Mutating a minibinder against a Schistosoma ADF-H domain

The surface covered by the binder centred on a largely nonpolar helical stretch of the target, an ADF-H domain-containing protein from Schistosoma. Strands and loops bearing charged and polar side chains lay beside it. All structures and outcomes described here are model predictions, and none was tested by experiment.

Target sequence: MNSGVKCHSSCLVAYNDLKMHKKHRYVLLHIDGGGEVRILKEAKREATYEDFRNDMIEAMKLGDGRYVVYDYEYPNKTTDLFFIMWTPRNLSLLKNMVYASTMCCIKCQFQGVKHTLEAHDLEDISEERFIEVGKQNRLC

Starting binder, 88 residues: GPMTFEEIILRLLIAALRGEDVAAKVRRLTPDELAALAEPIPGPDEELRRRILHRVEGFARVYRTPESARRQVSELEAALERAEAARQ

Predicted complex (target, then binder):
Amino acid sequence: MNSGVKCHSSCLVAYNDLKMHKKHRYVLLHIDGGGEVRILKEAKREATYEDFRNDMIEAMKLGDGRYVVYDYEYPNKTTDLFFIMWTPRNLSLLKNMVYASTMCCIKCQFQGVKHTLEAHDLEDISEERFIEVGKQNRLC
Amino acid sequence: GPMTFEEIILRLLIAALRGEDVAAKVRRLTPDELAALAEPIPGPDEELRRRILHRVEGFARVYRTPESARRQVSELEAALERAEAARQ
Repeated sequence: MNSGVKCHSSCLVAYNDLKMHKKHRYVLLHIDGGGEVRILKEAKREATYEDFRNDMIEAMKLGDGRYVVYDYEYPNKTTDLFFIMWTPRNLSLLKNMVYASTMCCIKCQFQGVKHTLEAHDLEDISEERFIEVGKQNRLC
Repeated sequence: GPMTFEEIILRLLIAALRGEDVAAKVRRLTPDELAALAEPIPGPDEELRRRILHRVEGFARVYRTPESARRQVSELEAALERAEAARQ
């Protein structure tokens, strides 16, 4: 039985387009005022890490959180699917709690994600951090 | 004075991250403490305790490693100290 978390149906379509068809580099989501997870942006395959980083900075300036599904390309040109919860440190306690308490339910709906990042500042989403996380899981 | 929403929630989140019995703590919230939570967490009062517990347990589930939990506890304790000082 679903936990009552609502993910707009377009979110799952966008995720499948990213995962199965490589249509997007990353998909940017947020929780709206009614508690539903909705798409904010579907970034094209040509989108860069700097585009992603600027989106995280924009959320921080707005005092809001984000979820991101990111088909991250490593320097050796291989890719992994990352699920990112972005809760910047200036986020209100209520919003921080809402994003954190919703994460596991939403992540479970995105089947096939390889890595999860819980990020609160720009260092947590640096390219070095993506590479570090990717190496840790490859030892399995 | 009575505790604010922020103080009540911070104490519950810290307890959850430490593995304490948060359900018992939520059951023991006083009417004044519940009143402080009613506005920020919308919904019927008769379900408020369940909604609080759901959010607090969900938050703690994110920080599964001892290192991540300890880091979060340190940050939340600092925030609690600031919130307590501001109420004074």

The binder met this surface with helices 1, 4 and 5 and the loop after helix 4. Each mutant was made from the best design so far, called the current lead, and compared with it. The starting binder was the first lead.

E6K made the binder inferior to the current lead in predicted binding. In helix 1, E6 had packed against the target's L93, whereas K6 lay against the target's M97 in a different pose. Both side chains can pack through their carbon stems, so the charge reversal or the extra length may have disfavoured the original arrangement.

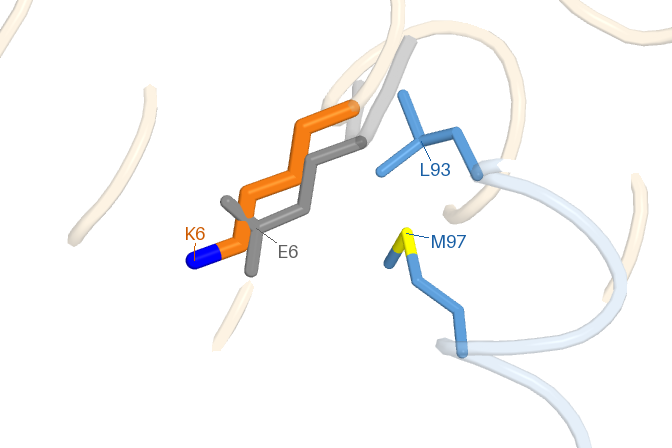
E6K beside target L93 and M97, with the old binder laid onto the new pose, the old side chain gray, the new one orange and target residues blue. These views use one predicted model apiece and draw its polar contacts as dashes; the discussion ignores those that don't recur across predictions.

The effect of R61S, in helix 4, was to leave predicted affinity about the same. Arginine and serine both merely grazed the target's C104, which suggested that the long, charged side chain had contributed little. The mutation was not kept.

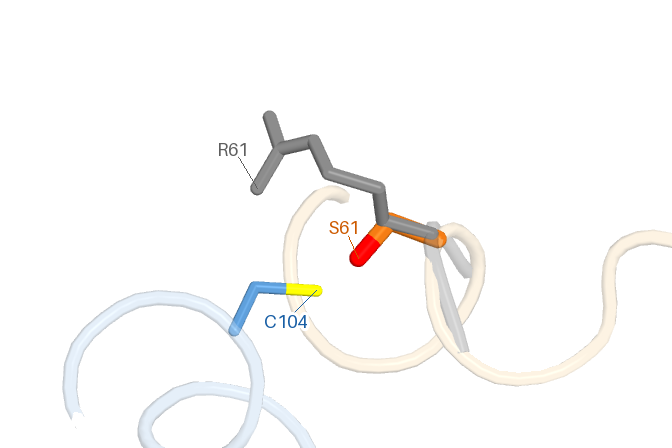
R61S near target C104.

Binding was modelled for R55Q with G58L, a pair in helix 4 that hurt it severely. R55 had packed against the target's M97, V98 and S101 and hydrogen-bonded to S101 and T102, while G58 had skimmed the target's A100 and S101. The mutant could not be placed reliably. Leucine may have been too large for the space over a glycine, but neither mutation was tried alone.

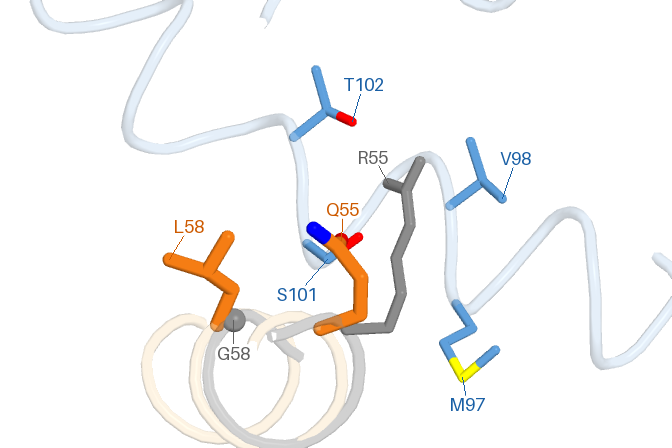
R55Q and G58L laid onto the earlier pose, with target M97, V98, S101 and T102.

Predicted affinity following G58Q and F59W turned out far lower. F59, also in helix 4, had rested on the target's A100, and the mutant had no dependable pose. Both mutations added bulk opposite the target helix, so crowding was a plausible cause, though either could have been responsible.

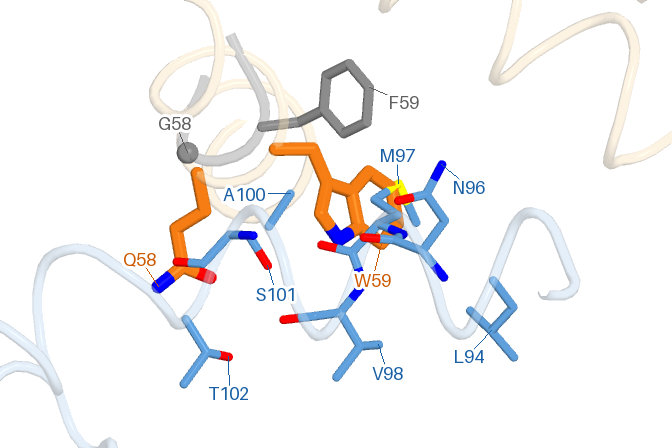
G58Q and F59W laid onto the earlier pose, near target M97, A100 and S101.

I9Y with F59N was worth a look, because it greatly impaired predicted binding. I9, in helix 1, had packed against the target's L93 and M97, and F59 against its A100. No convincing complex emerged. Polar groups are costly to bury without hydrogen-bond partners, and this pair introduced them at two nonpolar contacts.

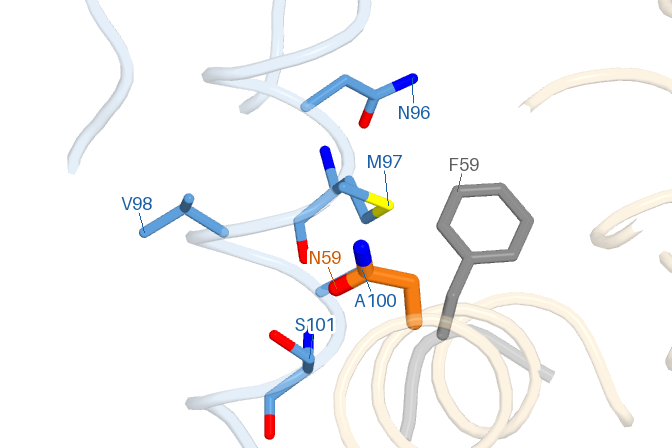
F59N laid onto the earlier pose, near target N96, M97 and A100.

F5Y was expected to weaken binding sharply. F5, in helix 1, had only brushed the target's L94, yet adding one hydroxyl left the binder's position uncertain. That faint contact did not explain so large a loss.

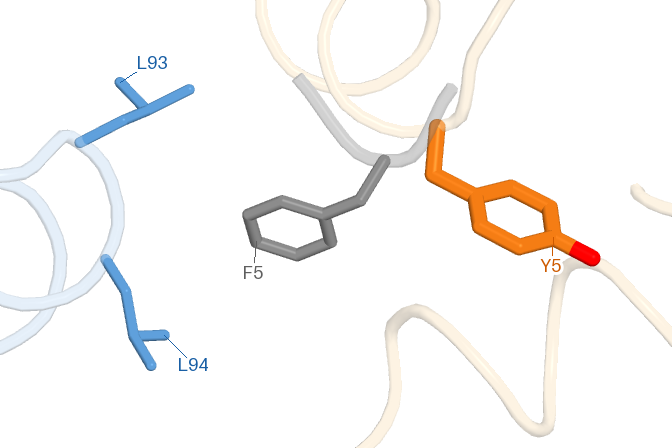
F5Y laid onto the earlier pose, beside target L93 and L94.

F59I with E75R made the binder far inferior to the current lead in the model. F59 had covered the target's A100, and E75, in helix 5, had formed a salt bridge with the target's R89. The mutant lacked a reliable pose. An arginine facing R89 would replace attraction with repulsion, but the ring at 59 was lost at the same time.

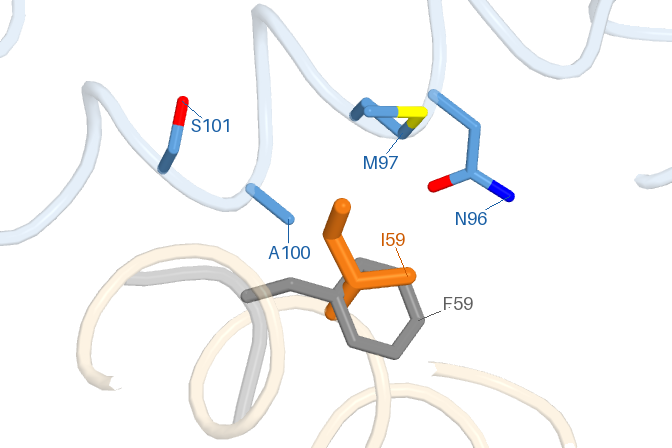
F59I near target N96, M97, A100 and S101.

The combined effect of E6M and E75A was to lower predicted affinity greatly. E6 had touched the target's L93 and E75 had paired with its R89, but the mutant could not be positioned with confidence. Alanine cannot form a salt bridge, which offered one explanation, although the loss of the glutamate at 6 may also have mattered.

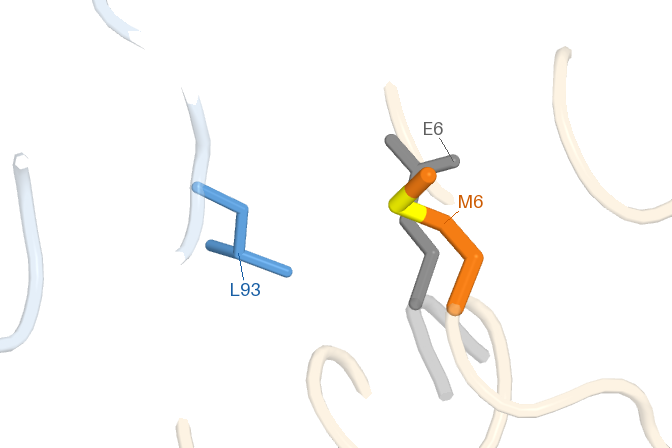
E6M laid onto the earlier pose, beside target L93.

Binding was computed for F59M with R61I, which hurt it badly, and no trustworthy pose was found. Since position 61 had hardly reached the target's C104 and had tolerated serine, suspicion fell more on the flexible methionine replacing the flat ring over the target's A100. An effect of I61 could not be excluded.

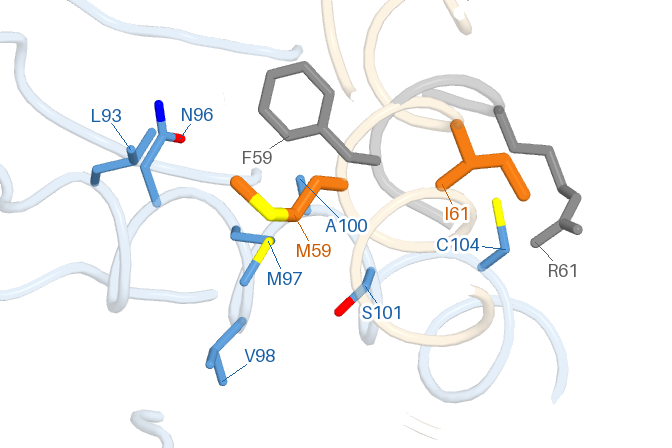
F59M and R61I laid onto the earlier pose, near target M97, A100 and C104.

Modelled affinity following P40W and V62F turned out much lower. P40 lay in a loop without lasting target contact, whereas V62, in helix 4, had fitted against the target's A100, M103 and E118. The mutant's pose was unresolved. A ring may have overfilled the valine's site, or removing proline may have altered the loop.

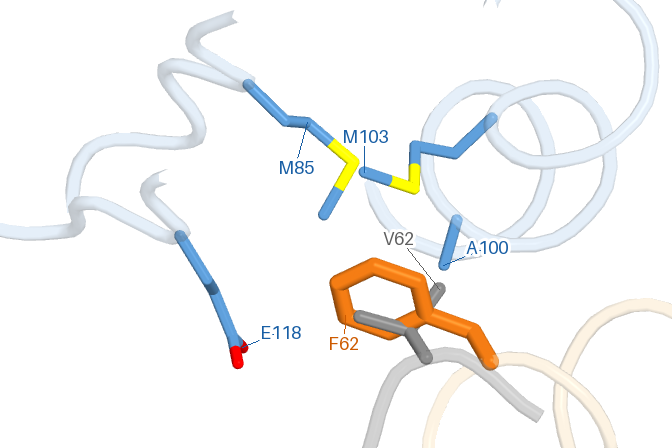
V62F among target M85, A100, M103 and E118.

L10F with V62F deserved attention, because it severely impaired predicted binding. L10, in helix 1, had packed against the target's L93, and the mutant again had no reliable placement. Two unsuccessful mutants now shared V62F, strengthening the idea that there was little room beside the target's A100 and M103 without proving it.

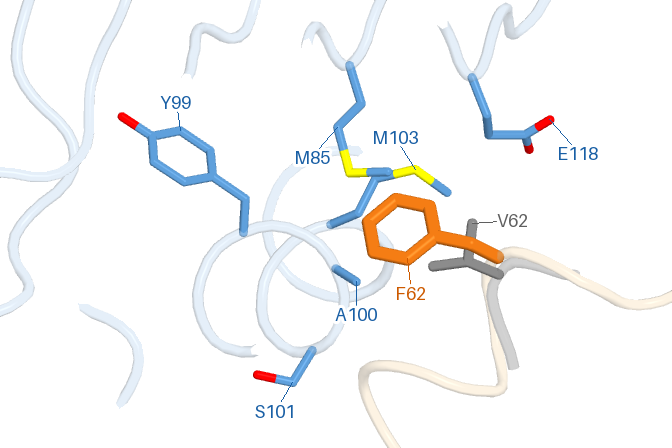
V62F laid onto the earlier pose, among target M85, A100, M103 and E118.

L10V was expected to weaken binding. The shorter valine lost steady contact with the target's L93, and the pose shifted. R55 gave up its hydrogen bonds to the target's S101 and T102, and F59 came off the target's A100. A small change in helix 1 thus appeared to unsettle helix 4, perhaps because valine branches close to the backbone and suits helices poorly.

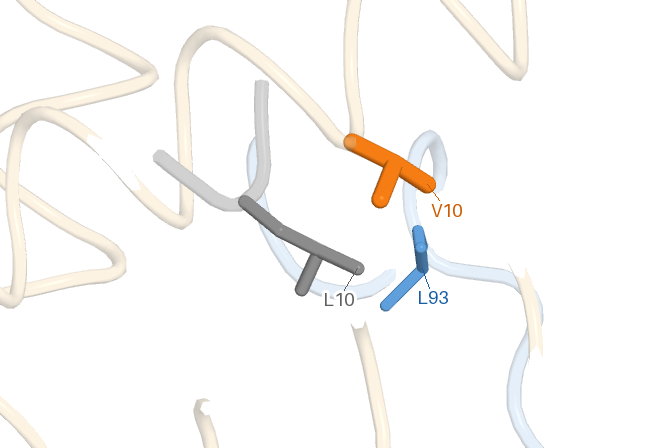
L10V beside target L93.

F59L alone made the binder far inferior to the current lead in predicted binding, and left no credible pose. This isolated position 59. Leucine is also hydrophobic, so the result suggested that the size and flat shape of phenylalanine mattered over the target's small A100.

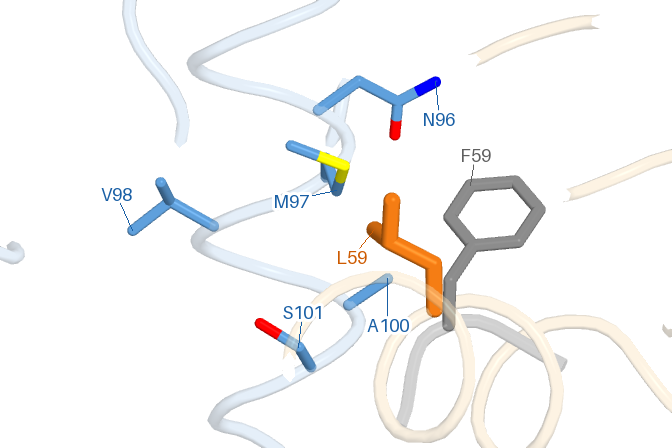
F59L laid onto the earlier pose, near target N96, M97, A100 and S101.

The joint effect of R55N and E75D was to raise predicted affinity. N55 kept the packing against the target's M97 and S101 and the hydrogen bond to S101, but no longer reached V98 or T102. D75 preserved the salt bridge to the target's R89. Elsewhere, the binder's L13 gained packing on the target's M97, Y63 on the target's E118, and Q72 formed a hydrogen bond to the target's H120. The two shorter side chains may have let the surfaces settle closer together. Both were carried forward in the new lead.

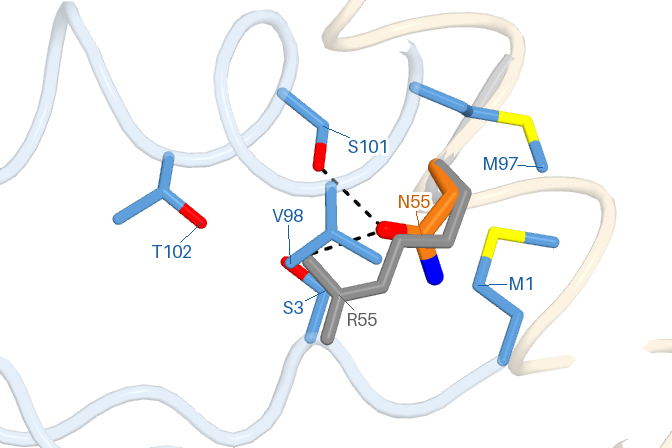
R55N near target M97, V98, S101 and T102.

Binding was then modelled for N55Y, which helped it. Tyrosine gave up the contact and hydrogen bond with the target's S101 and packed against its M97 and V98 instead. Covering these nonpolar side chains with a ring apparently outweighed the lost bond. This mutant became the current lead.

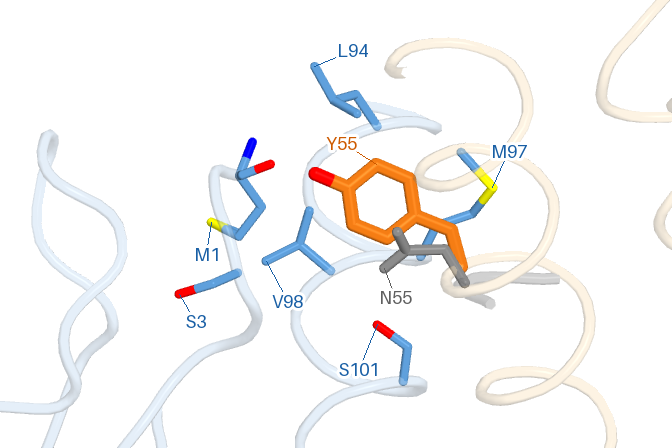
N55Y near target M97, V98 and S101.

Predicted affinity following I9S and Y63H turned out far lower. S9 still touched the target's L93 and M97, but H63, in the loop after helix 4, lost the tyrosine's steady contact with the target's H120. The binder's F5 gained packing on the target's M97 and Y55 on its L94, while E6 left the target's L93. Both substitutions reduced nonpolar surface, a likely cost that could not be divided between them.

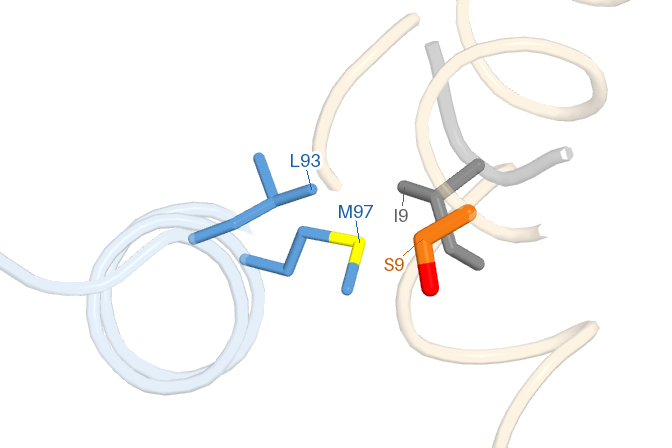
I9S beside target L93 and M97.

I9F with F59L merited a look, because it strongly impaired predicted binding. F9 still packed against the target's L93 and M97, and L59 touched its N96, M97 and A100, but the pose shifted. The binder's F5 and I41 gained contact with the target's M97, and P40 replaced I41 against the target's L94. Meanwhile L13 lost the target's M97 and V62 its M103. New contacts were evidently no guarantee of a better fit, and the outcome agreed with that of F59L alone.

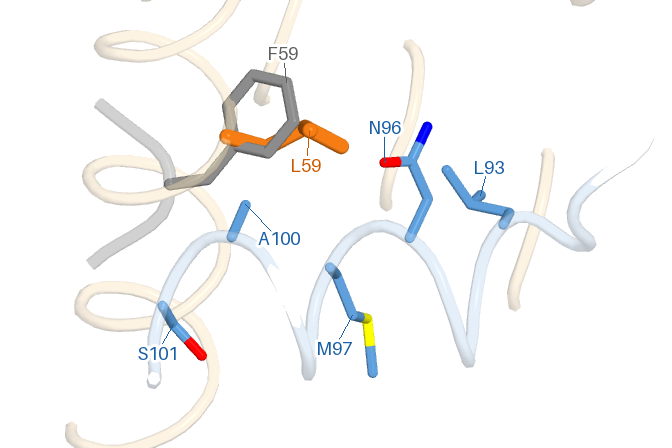
F59L near target L93, N96, M97, A100 and S101.

L10A with Y55H was expected to improve binding. A10 only grazed the target's L93, where leucine had packed. H55 retained the target's M97, exchanged V98 for S101 and restored the hydrogen bond to S101. Histidine plausibly combined ring packing with a well-placed polar atom. Alanine favours helices more than valine does, which might explain why shortening position 10 was tolerated here, although the surrounding sequence also differed. Neither mutation was isolated, and both passed into the new lead.

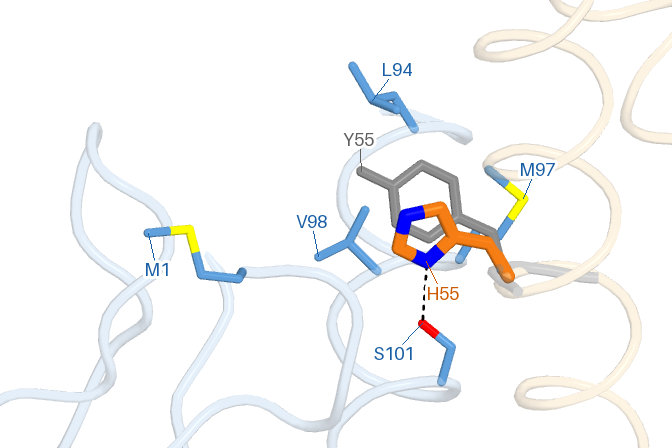
Y55H near target M97, V98 and S101.

R71K left the binder on par with the current lead in predicted binding. In helix 5, R71 had formed salt bridges with the target's D121 and D124 while lying near the like charge of the target's R89. K71 lost the bridges and remained near R89. The bridges therefore seemed to add little, as can happen when charges are exposed to water. R71 was retained.

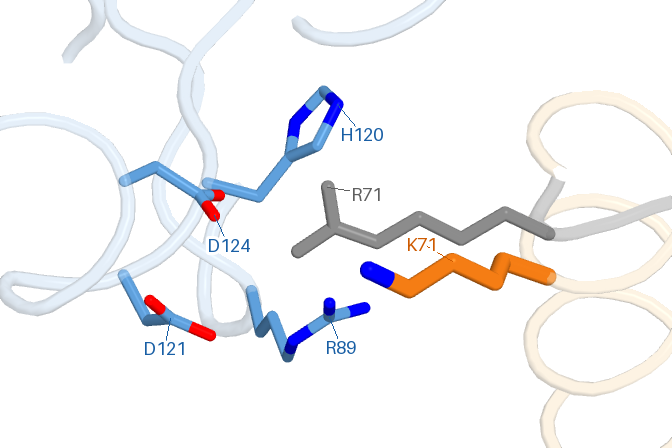
R71K among target R89, H120, D121 and D124.

The best design overall was the lead produced by L10A and Y55H. It differed from the start by L10A, R55H and E75D, had a confidently modelled interface and was predicted to bind far better.

Final binder: GPMTFEEIIARLLIAALRGEDVAAKVRRLTPDELAALAEPIPGPDEELRRRILHHVEGFARVYRTPESARRQVSDLEAALERAEAARQ

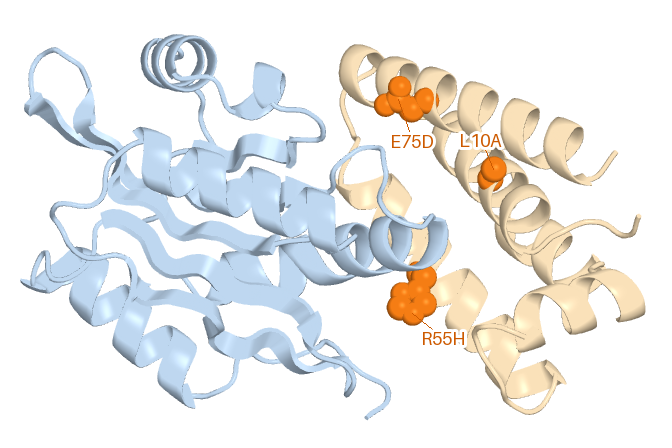
The whole final complex, with the target pale blue, the binder pale orange and side chains that differ from the start shown as orange spheres.

For this target, the predictions favoured close-fitting nonpolar cover of its helix. The binder's F5 and I41 met the target's L94, E6 and I9 met its L93, and I9, L13, H55 and F59 gathered around its M97. Phenylalanine at 59, over the target's A100, was the clearest preference, since every mutant replacing it fared far worse. Compact V62 suited the site by the target's M103 and E118. Position 55 accommodated several side chains, and the best design had a small ring there that could also hydrogen-bond to the target's S101.

At the polar edge, the predictions favoured an acid at binder position 75 facing the target's R89, with Y63 against the target's E118 and H120 and Q72 bonded to H120. Positions 61 and 71 each tolerated a substitution without gain. They argued against tyrosine at 5, lysine at 6, valine at 10 and leucine at 59. On the weaker evidence of paired mutations, they also argued against added bulk at 58 or 62, replacing I9 or Y63, and removing or reversing the charge at 75.